User: The target is a DUF6959 family protein from Nocardia, possibly a single domain of it. Its site is mostly helical, mixing acidic and hydrophobic residues.

Target: MKFDAEIIGTEGDYSLVAWEGRRFPGLLVQGDSLSILLDTLEESISELREGNVDDGMFALEAALAAVRSMIGSYERLMAYSGHPLPYAPRGNG

Starting antibody Fv: VH: EVQLQESGPGLAKPSQTLSLTCSVTGSSITKRIWNWIRKFPGNKLEYMGYIDDDGDTYYNPSLKSQISITRDTSKNHYYLQLNSVTTEDTATYYCARMHKLAGFIGVWGTGTTVTVSS VL: DIVLTQSPASLPVSLGQRATISCRASKSLRYAIFNLLHWYQQKPGQPPKPLIYLASILASGVPARFSGSGSGTDFTLNIHPVEEEDAATYYCQHAYELPITFGGGTKLEIK

Folding the sequences together gives this model.
């Protein structure tokens, strides 16, 4: 089964994609990126459970930075394409 | 707090074997990746190799059969042996701990300077 | 081996100004969601101090006037405003593959 989708814009490895019947575009994220993000989070939890706070926090900060980068790209692409966000905007941290 | 401290001879003669010790406190060397890095006169850094949490080693091919890295887990020490040194091995030697995830060298020893000369 | 080319080799800068240091890799350092490029600061008589990891994340205790950016092959370390204690040599390092290599260094000098 194939569905039509529109690539609205691309920033680095992230593309904004729209499908018919959806109110808001989504961010296309590659499967290897998702897999590595999961591995990073699992390492963080494992280190924290072993009492290795510094290594647990190191991995957690890396995962958090990656997710913030994805959200940043989504919001820039939505703004450039004239779409309102489907959630309340965050302040810059 | 994790601390690393190098110790060694300060002076070596050409053709000798250079032996350095890294004493580690605040962390077990059976976790993470433990490295040797040197800085030459002229401020160039060279990665020499590591011993990991399982005791497996990696050596920079540029050092081939000269280098050996070993550990003593009961003392929480790891070691560098560099065979057949020349004056080109004059450097400040650092031991360092590296994160497995990103290969970031988050903790460095204070360094020990070794001069190789006749 | 991956070559990291830093520029400039020497960077004189006035207090309060912006210092910009470049690191260019001979091969992309992108590994999925991460850029495996790190920065260190080294003052005379001291070991290298961790500064930035994964291109842009400040190491613990590093002041916010330091920032890192870039992806793929081109990376930048910025210092703004430059302070007296920032006089040092700065090194980039990749962890994309073995052997790990370092850039040649950039010596930041206060004018």
């Amino acid at each position: 089964m194939k569905f039509d989708a529109e690539i609205i814009g691309t920033e680095g490895d992230y593309s904004l994609v729209a499908w018919e019947g959806r109110r808001f575009p989504g961010l296309l994220v590659q499967g290897d990126s998702l897999s590595i993000l999961l591995d990073t989070l699992e390492e963080s939890i494992s280190e924290l459970r072993e009492g290795n706070v510094d290594d647990g926090m190191f991995a957690l900060e890396a995962a958090l930075a990656a997710v913030r980068s994805m959200i940043g790209s989504y919001e820039r692409l939505m703004a450039y394409s004239g779409h309102p966000l489907p959630y309340a905007p965050r302040g810059n941290g | 707090e994790v601390q690393l401290q190098e110790s060694g001879p300060g002076l070596a003669k050409p053709s000798q074997t250079l032996s350095l010790t890294c004493s580690v406190t605040g962390s077990s060397i059976t976790k993470r990746i433990w490295n040797w890095i040197r800085k030459f006169p002229g401020n160039k850094l060279e990665y020499m190799g590591y011993i990991d949490d399982d005791g497996d080693t990696y050596y920079n091919p540029s050092l081939k059969s000269q280098i050996s890295i070993t550990r003593d887990t009961s003392k929480n020490h790891y070691y560098l042996q560099l065979n057949s040194v020349t004056t080109e091995d004059t450097a400040t030697y650092y031991c360092a701990r590296m994160h497995k995830l990103a290969g970031f060298i988050g903790v460095w020893g204070t360094g020990t300077t070794v001069t190789v000369s006749s | 081996d991956i070559v990291l080319t830093q520029s400039p080799a020497s960077l004189p800068v006035s207090l309060g100004q912006r210092a910009t240091i470049s690191c260019r890799a001979s091969k992309s350092l992108r590994y999925a969601i991460f850029n495996l490029l790190h920065w260190y600061q080294q003052k005379p008589g001291q070991p290298p101090k961790p500064l930035i990891y994964l291109a842009s994340i400040l190491a613990s205790g590093v002041p916010a006037r330091f920032s890192g950016s870039g992806s793929g092959t081109d990376f930048t370390l910025n210092i703004h405003p430059v302070e007296e204690e920032d006089a040092a040599t700065y090194y980039c390092q990749h962890a994309y593959e073995l052997p790990i290599t370092f850039g040649g260094g950039t010596k930041l000098e206060i004018k």

How should I read the variants?

Model: All structures and outcomes are computed, with no experimental confirmation. H: and L: mark the antibody's heavy and light chains, each numbered sequentially; unprefixed residues are the target's. Each variant is compared with the parent sequence, the best design so far.

User: Which way would binding move with L:F34V/L:Y53Q/L:I57M?

Model: Sharply downward, the prediction says. In the parent sequence, L:F34 rests against I36, T40 and A62, framework residue L:Y53 against F58, and L:I57 against A62 and A65. The variant has no reliable docked arrangement, so blaming the two lost rings is only an inference.

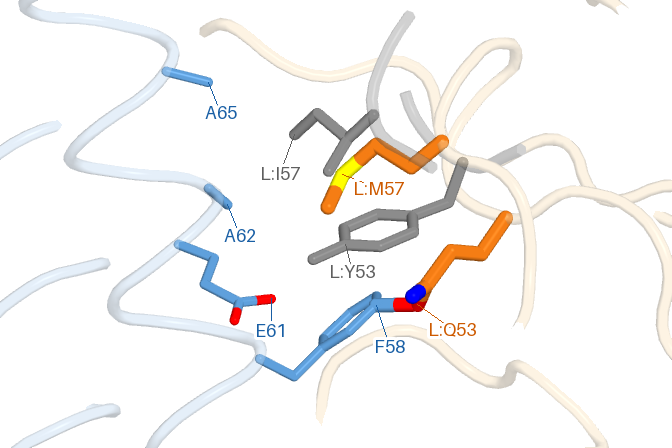
L:I57M and L:Y53Q near F58, E61, A62 and A65, with old side chains gray, new ones orange and target residues blue. Dashes in these pictures mark polar contacts in a single prediction; the text goes by what most predictions agree on, which may be fewer bonds.

User: Does H:R97K/H:L101M/H:A102F, in CDR-H3, damage the interface?

Model: No, binding is predicted to benefit, and this becomes the parent sequence. H:K97 forms a salt bridge with D55 and H:M101 lies across D39, T40 and E43, where their predecessors only grazed the target. H:F102 extends alanine's F58 contact to T40 and A62. Charge pairing and fuller packing may both contribute.

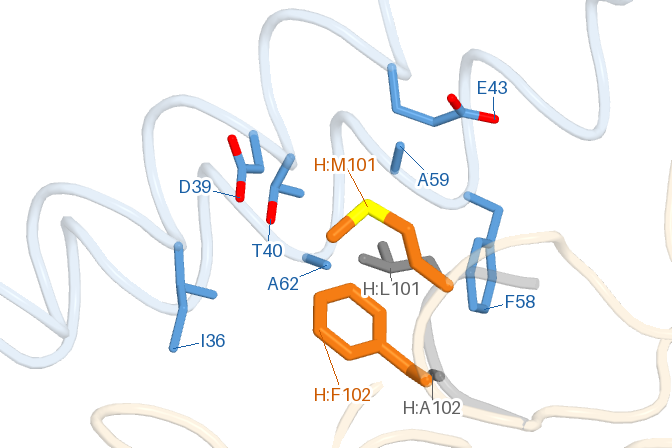
H:L101M and H:A102F near D39, T40, E43, F58 and A62.

User: Does H:G106F/L:L36Y bind less or more avidly?

Model: More avidly, as modelled, and both mutations carry forward. H:F106 reaches F58, where glycine made no lasting contact, while L:Y36, like the leucine, makes none. Aromatic packing is a plausible reason, though H:R32 also gains contacts with E47 and E50 as H:K31 loses its E50 bridge.

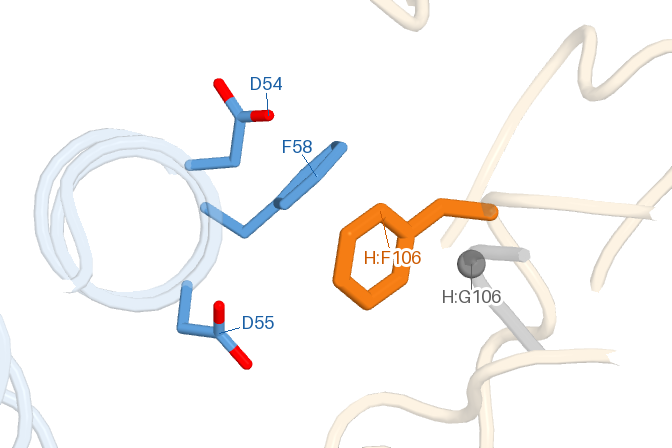
H:G106F beside D54, D55 and F58.

User: Where would H:H99F/H:F104V take binding?

Model: Downward, by prediction. H:F99 still meets D55 and F58 and adds A59, but cannot make histidine's hydrogen bond to the D55 backbone. H:V104 keeps touching F58, presumably with less surface than a ring offers.

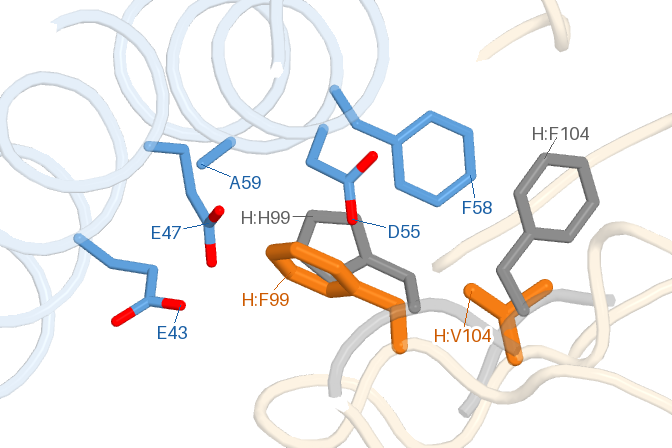
H:H99F/H:F104V around D55, F58 and A59.

User: Would H:H99N/L:F34Y harm the interface?

Model: Yes, predicted binding suffers. H:N99 hydrogen-bonds to D55 but gives up histidine's backbone bond and packing there. In CDR-L1, L:Y34 keeps its packing and adds a hydrogen bond to T40, yet the pair still falls short.

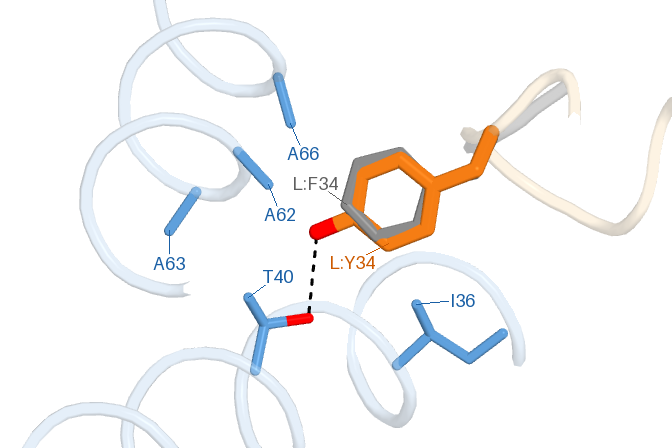
L:F34Y beside I36, T40 and A62.

User: Is H:F102M/H:F106V a weaker or stronger binder?

Model: Weaker, as computed. H:M102 touches F58 and A59 instead of A59 and A62, H:V106 stays on F58, and H:H99 loses its backbone bond. Broad, rigid rings may fill this surface better than flexible or short side chains.

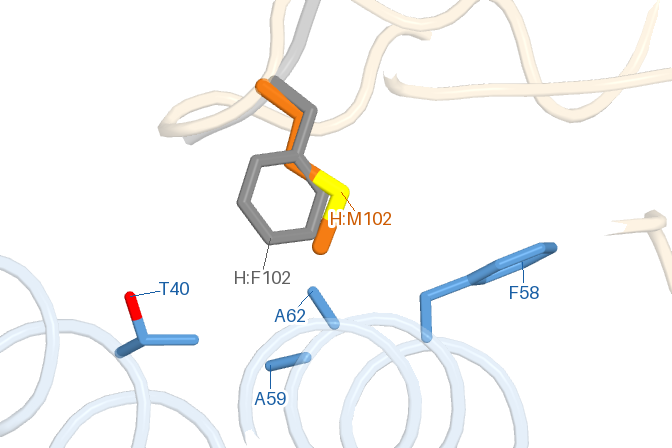
H:F102M near F58, A59 and A62.

User: If the parent sequence acquires H:H99V/H:M101L/H:F106L, how does binding move?

Model: It is expected to fall. H:V99 only brushes D55, without the hydrogen bond or F58 contact, and H:L101 no longer reaches D39. H:L106 still meets F58. Hydrophobicity alone seems insufficient for this loop.

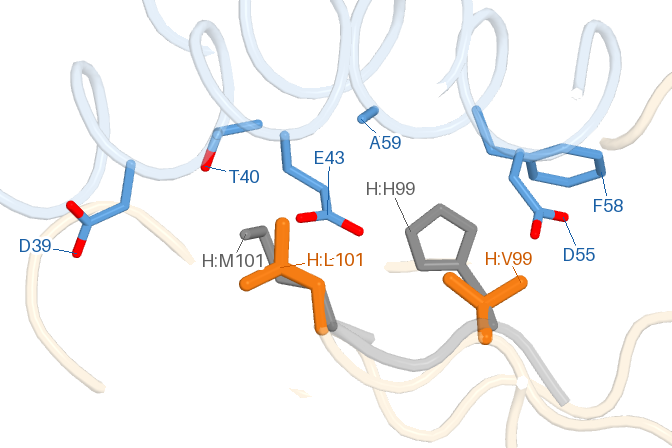
H:M101L and H:H99V near D39, T40, E43 and D55.

User: Does H:R32H/L:R30K hurt the interface?

Model: No, predicted binding improves, making this the parent sequence. In CDR-H1, arginine's salt bridges to E47, E50 and D55 give way to histidine's hydrogen bonds with E47 and D55, plus packing against N52 and D55. L:K30 preserves the D13 salt bridge. A compact polar ring may fit this acidic patch better, but neither mutation is tested alone.

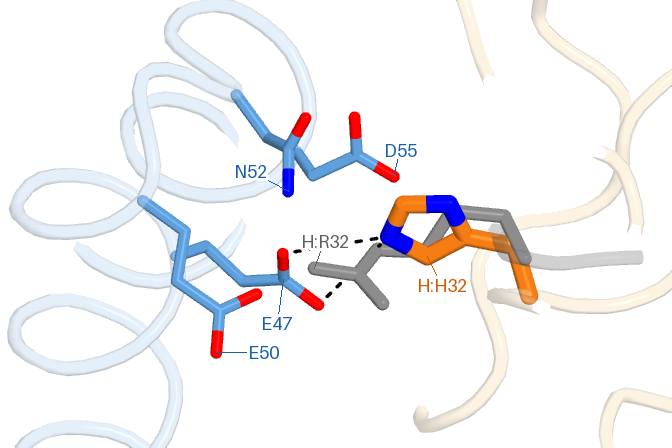
H:R32H among E47, E50, N52 and D55.

User: Would H:H99Y/L:S60V hold the target less or more tightly?

Model: Far less tightly, in the prediction. H:Y99 keeps histidine's contacts and adds a hydrogen bond to E43, but H:H32 loses E47 and N52, and H:F106 loses D54. The larger ring may displace its neighbours. Neither L:S60 nor L:V60 steadily touches the target, though an indirect effect remains possible.

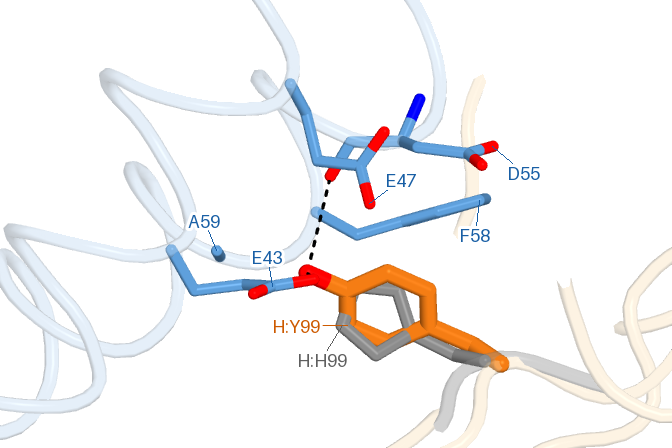
H:H99Y near E43, E47, D55 and F58.

User: In which direction does L:Y31R/L:I33M shift binding?

Model: Probably neither; the prediction stays about flat, and the parent sequence is kept. L:R31 largely gives up tyrosine's contact with I36, while L:M33 covers S33, I36, L37 and A66 just as isoleucine does. L:F34 picks up A66.

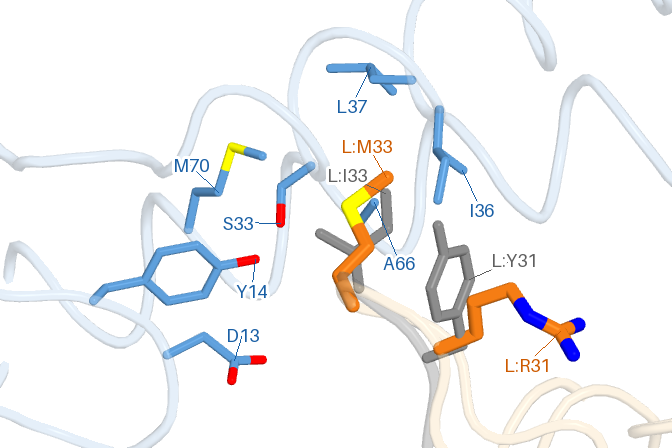
L:Y31R/L:I33M near S33, I36, L37 and A66.

User: Is H:H32Y/H:M101S detrimental to the interface?

Model: Yes, modelled binding suffers badly. H:Y32 retains both hydrogen bonds but loses N52. H:S101 trades methionine's packing along D39, T40 and E43 for a hydrogen bond to E43, and H:H99 loses its backbone bond. Serine is probably too short to cover that helix.

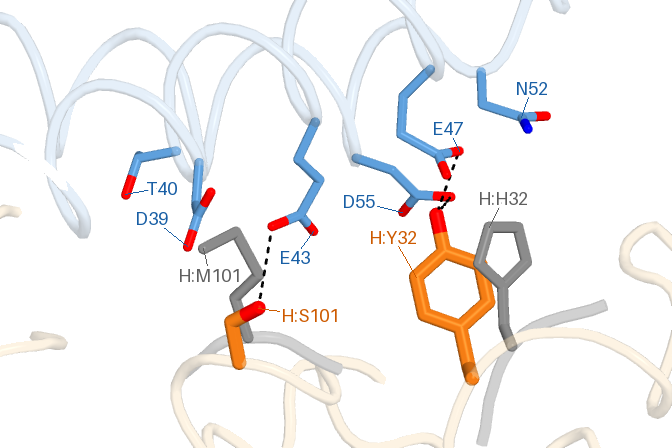
H:H32Y/H:M101S near T40, E43, E47, N52 and D55.

User: Does H:K97Y/H:H99K/L:F34W bind less or more avidly?

Model: Much less avidly, by prediction. H:Y97 forfeits the D55 salt bridge; H:K99 forms one instead, but without histidine's backbone bond. L:W34 adds A66, while H:H32 loses E47 and N52. Where the positive charge sits may matter.

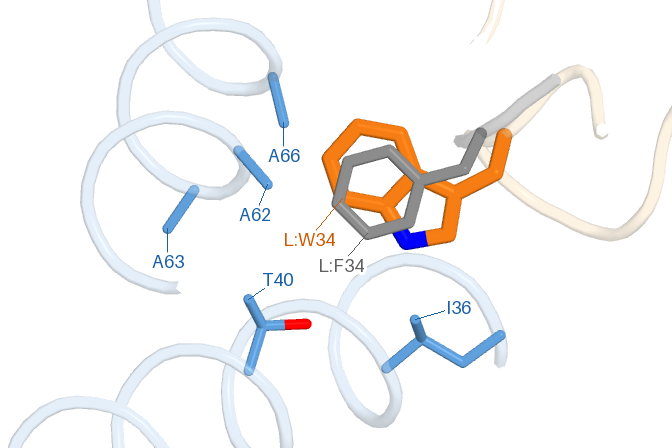
L:F34W beside I36, A62 and A66.

User: What would H:K97R/H:F102P do to binding?

Model: A steep drop is predicted. H:R97 keeps the D55 bridge, but H:P102 touches F58 rather than A59 and A62, and both H:H32 and H:H99 lose hydrogen bonds. Proline removes the aromatic ring and constrains the backbone, possibly reshaping CDR-H3.

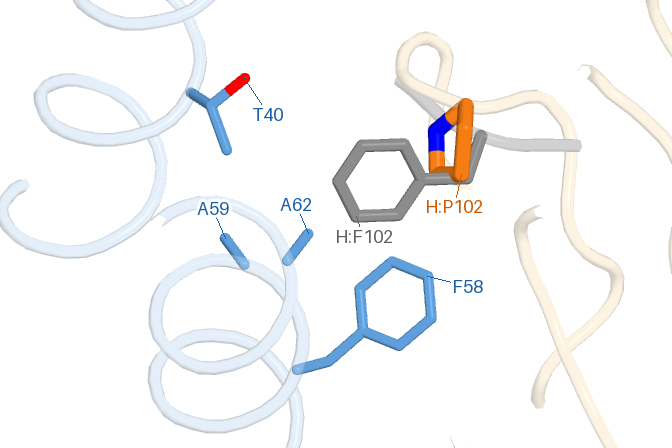
H:F102P near F58, A59 and A62.

User: Would H:K97R/H:M101K damage the interface?

Model: Yes, binding is expected to suffer. H:K101 touches only E43, losing D39 and T40 without forming a salt bridge, despite the nearby acids. H:R97 still pairs with D55, but H:H32 loses its bonds to E47 and D55.

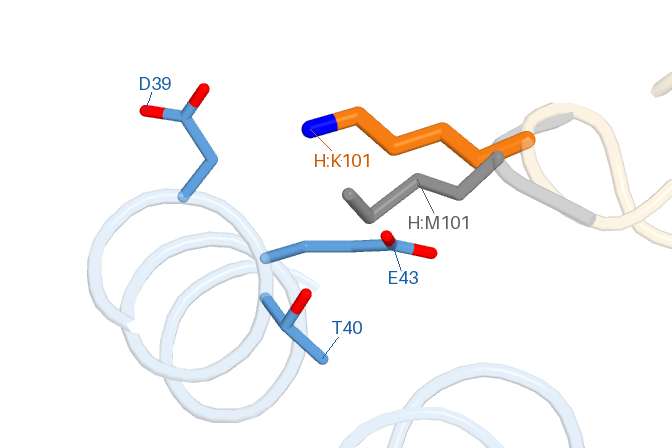
H:M101K beside D39, T40 and E43.

User: Is binding looser or tighter with H:F102W/H:F106Y?

Model: Looser, as modelled. H:W102 adds T40, and H:Y106 exchanges D54 packing for a hydrogen bond to D55. Meanwhile H:H99 loses its hold on D55, suggesting that the bigger rings disturb their neighbour.

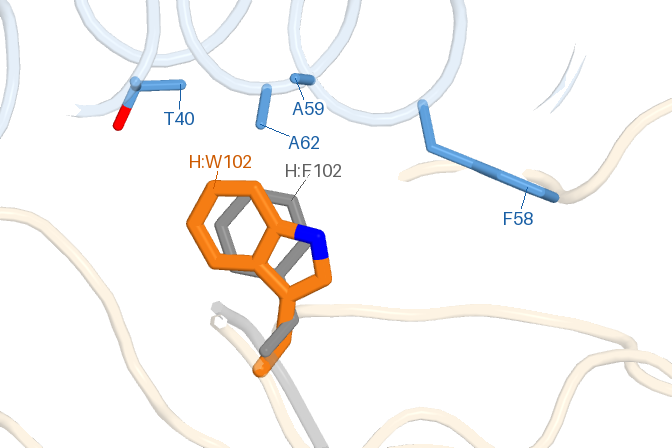
H:F102W near T40, A59 and A62.

User: Which way does H:H99N/L:F34Y/L:A59H push binding?

Model: Downward, the prediction indicates. H:N99 again lacks the backbone bond, and both H:K97's salt bridge and H:H32's bond to E47 disappear. L:Y34 bonds to T40 and L:H59, in CDR-L2, meets F58 more fully than alanine, apparently without compensating.

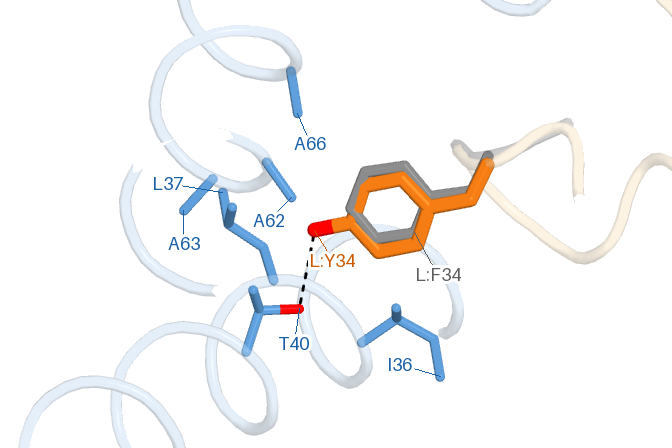
L:F34Y among I36, L37, T40 and A62.

User: Does H:K97R/H:M101L/L:F34Y impair the interface?

Model: Yes, computed binding declines. H:L101 retains only E43, while H:R97 keeps the salt bridge and L:Y34 adds its T40 bond. H:H32 loses hydrogen bonding, as in every variant restoring H:R97, hinting that arginine competes for space near D55.

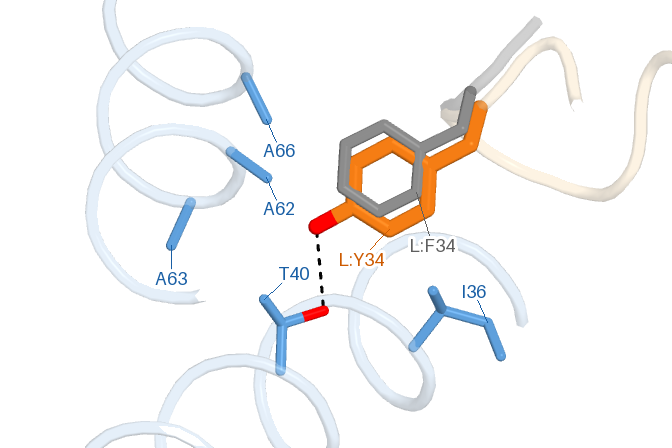
L:F34Y near I36, T40, A62 and A66.

User: Which design comes out best overall?

Model: The one combining H:R97K/H:L101M/H:A102F, H:G106F/L:L36Y and H:R32H/L:R30K. It is predicted to bind far better than the start, with a confidently modelled interface.

Its sequence: VH: EVQLQESGPGLAKPSQTLSLTCSVTGSSITKHIWNWIRKFPGNKLEYMGYIDDDGDTYYNPSLKSQISITRDTSKNHYYLQLNSVTTEDTATYYCAKMHKMFGFIFVWGTGTTVTVSS VL: DIVLTQSPASLPVSLGQRATISCRASKSLKYAIFNYLHWYQQKPGQPPKPLIYLASILASGVPARFSGSGSGTDFTLNIHPVEEEDAATYYCQHAYELPITFGGGTKLEIK

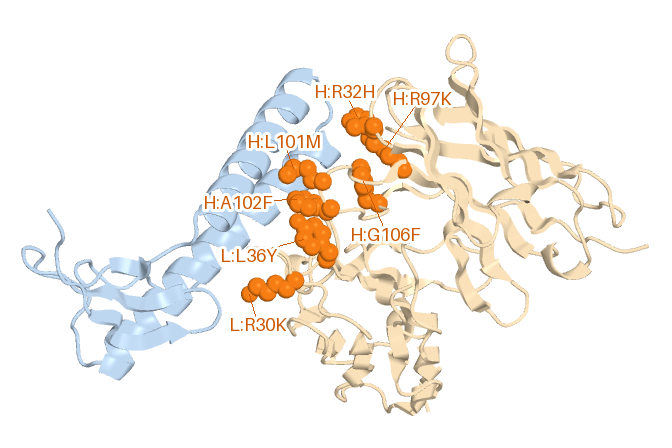
The whole final complex, with the target pale blue, the binder pale orange and side chains differing from the start as orange spheres.

User: What does this target want from a binder?

Model: The predictions favor aromatic cover over F58, A59 and A62, supplied by H:F102, H:F104, H:F106 and L:Y53. Around E47 and D55 they favor compact hydrogen-bonding rings, H:H32 and H:H99, beside the positive H:K97. Long, uncharged H:M101 spans D39, T40 and E43, hydrophobic L:I33 and L:F34 cover I36, and L:K30 pairs with D13.

Because mutations come in groups, individual preferences remain inferences. The predictions argue against replacing H:H99 or L:F34, shortening or charging H:M101, and swapping the CDR-H3 phenylalanines for smaller or larger residues. They also caution against adding a hydrogen bond at the expense of the existing network around D55.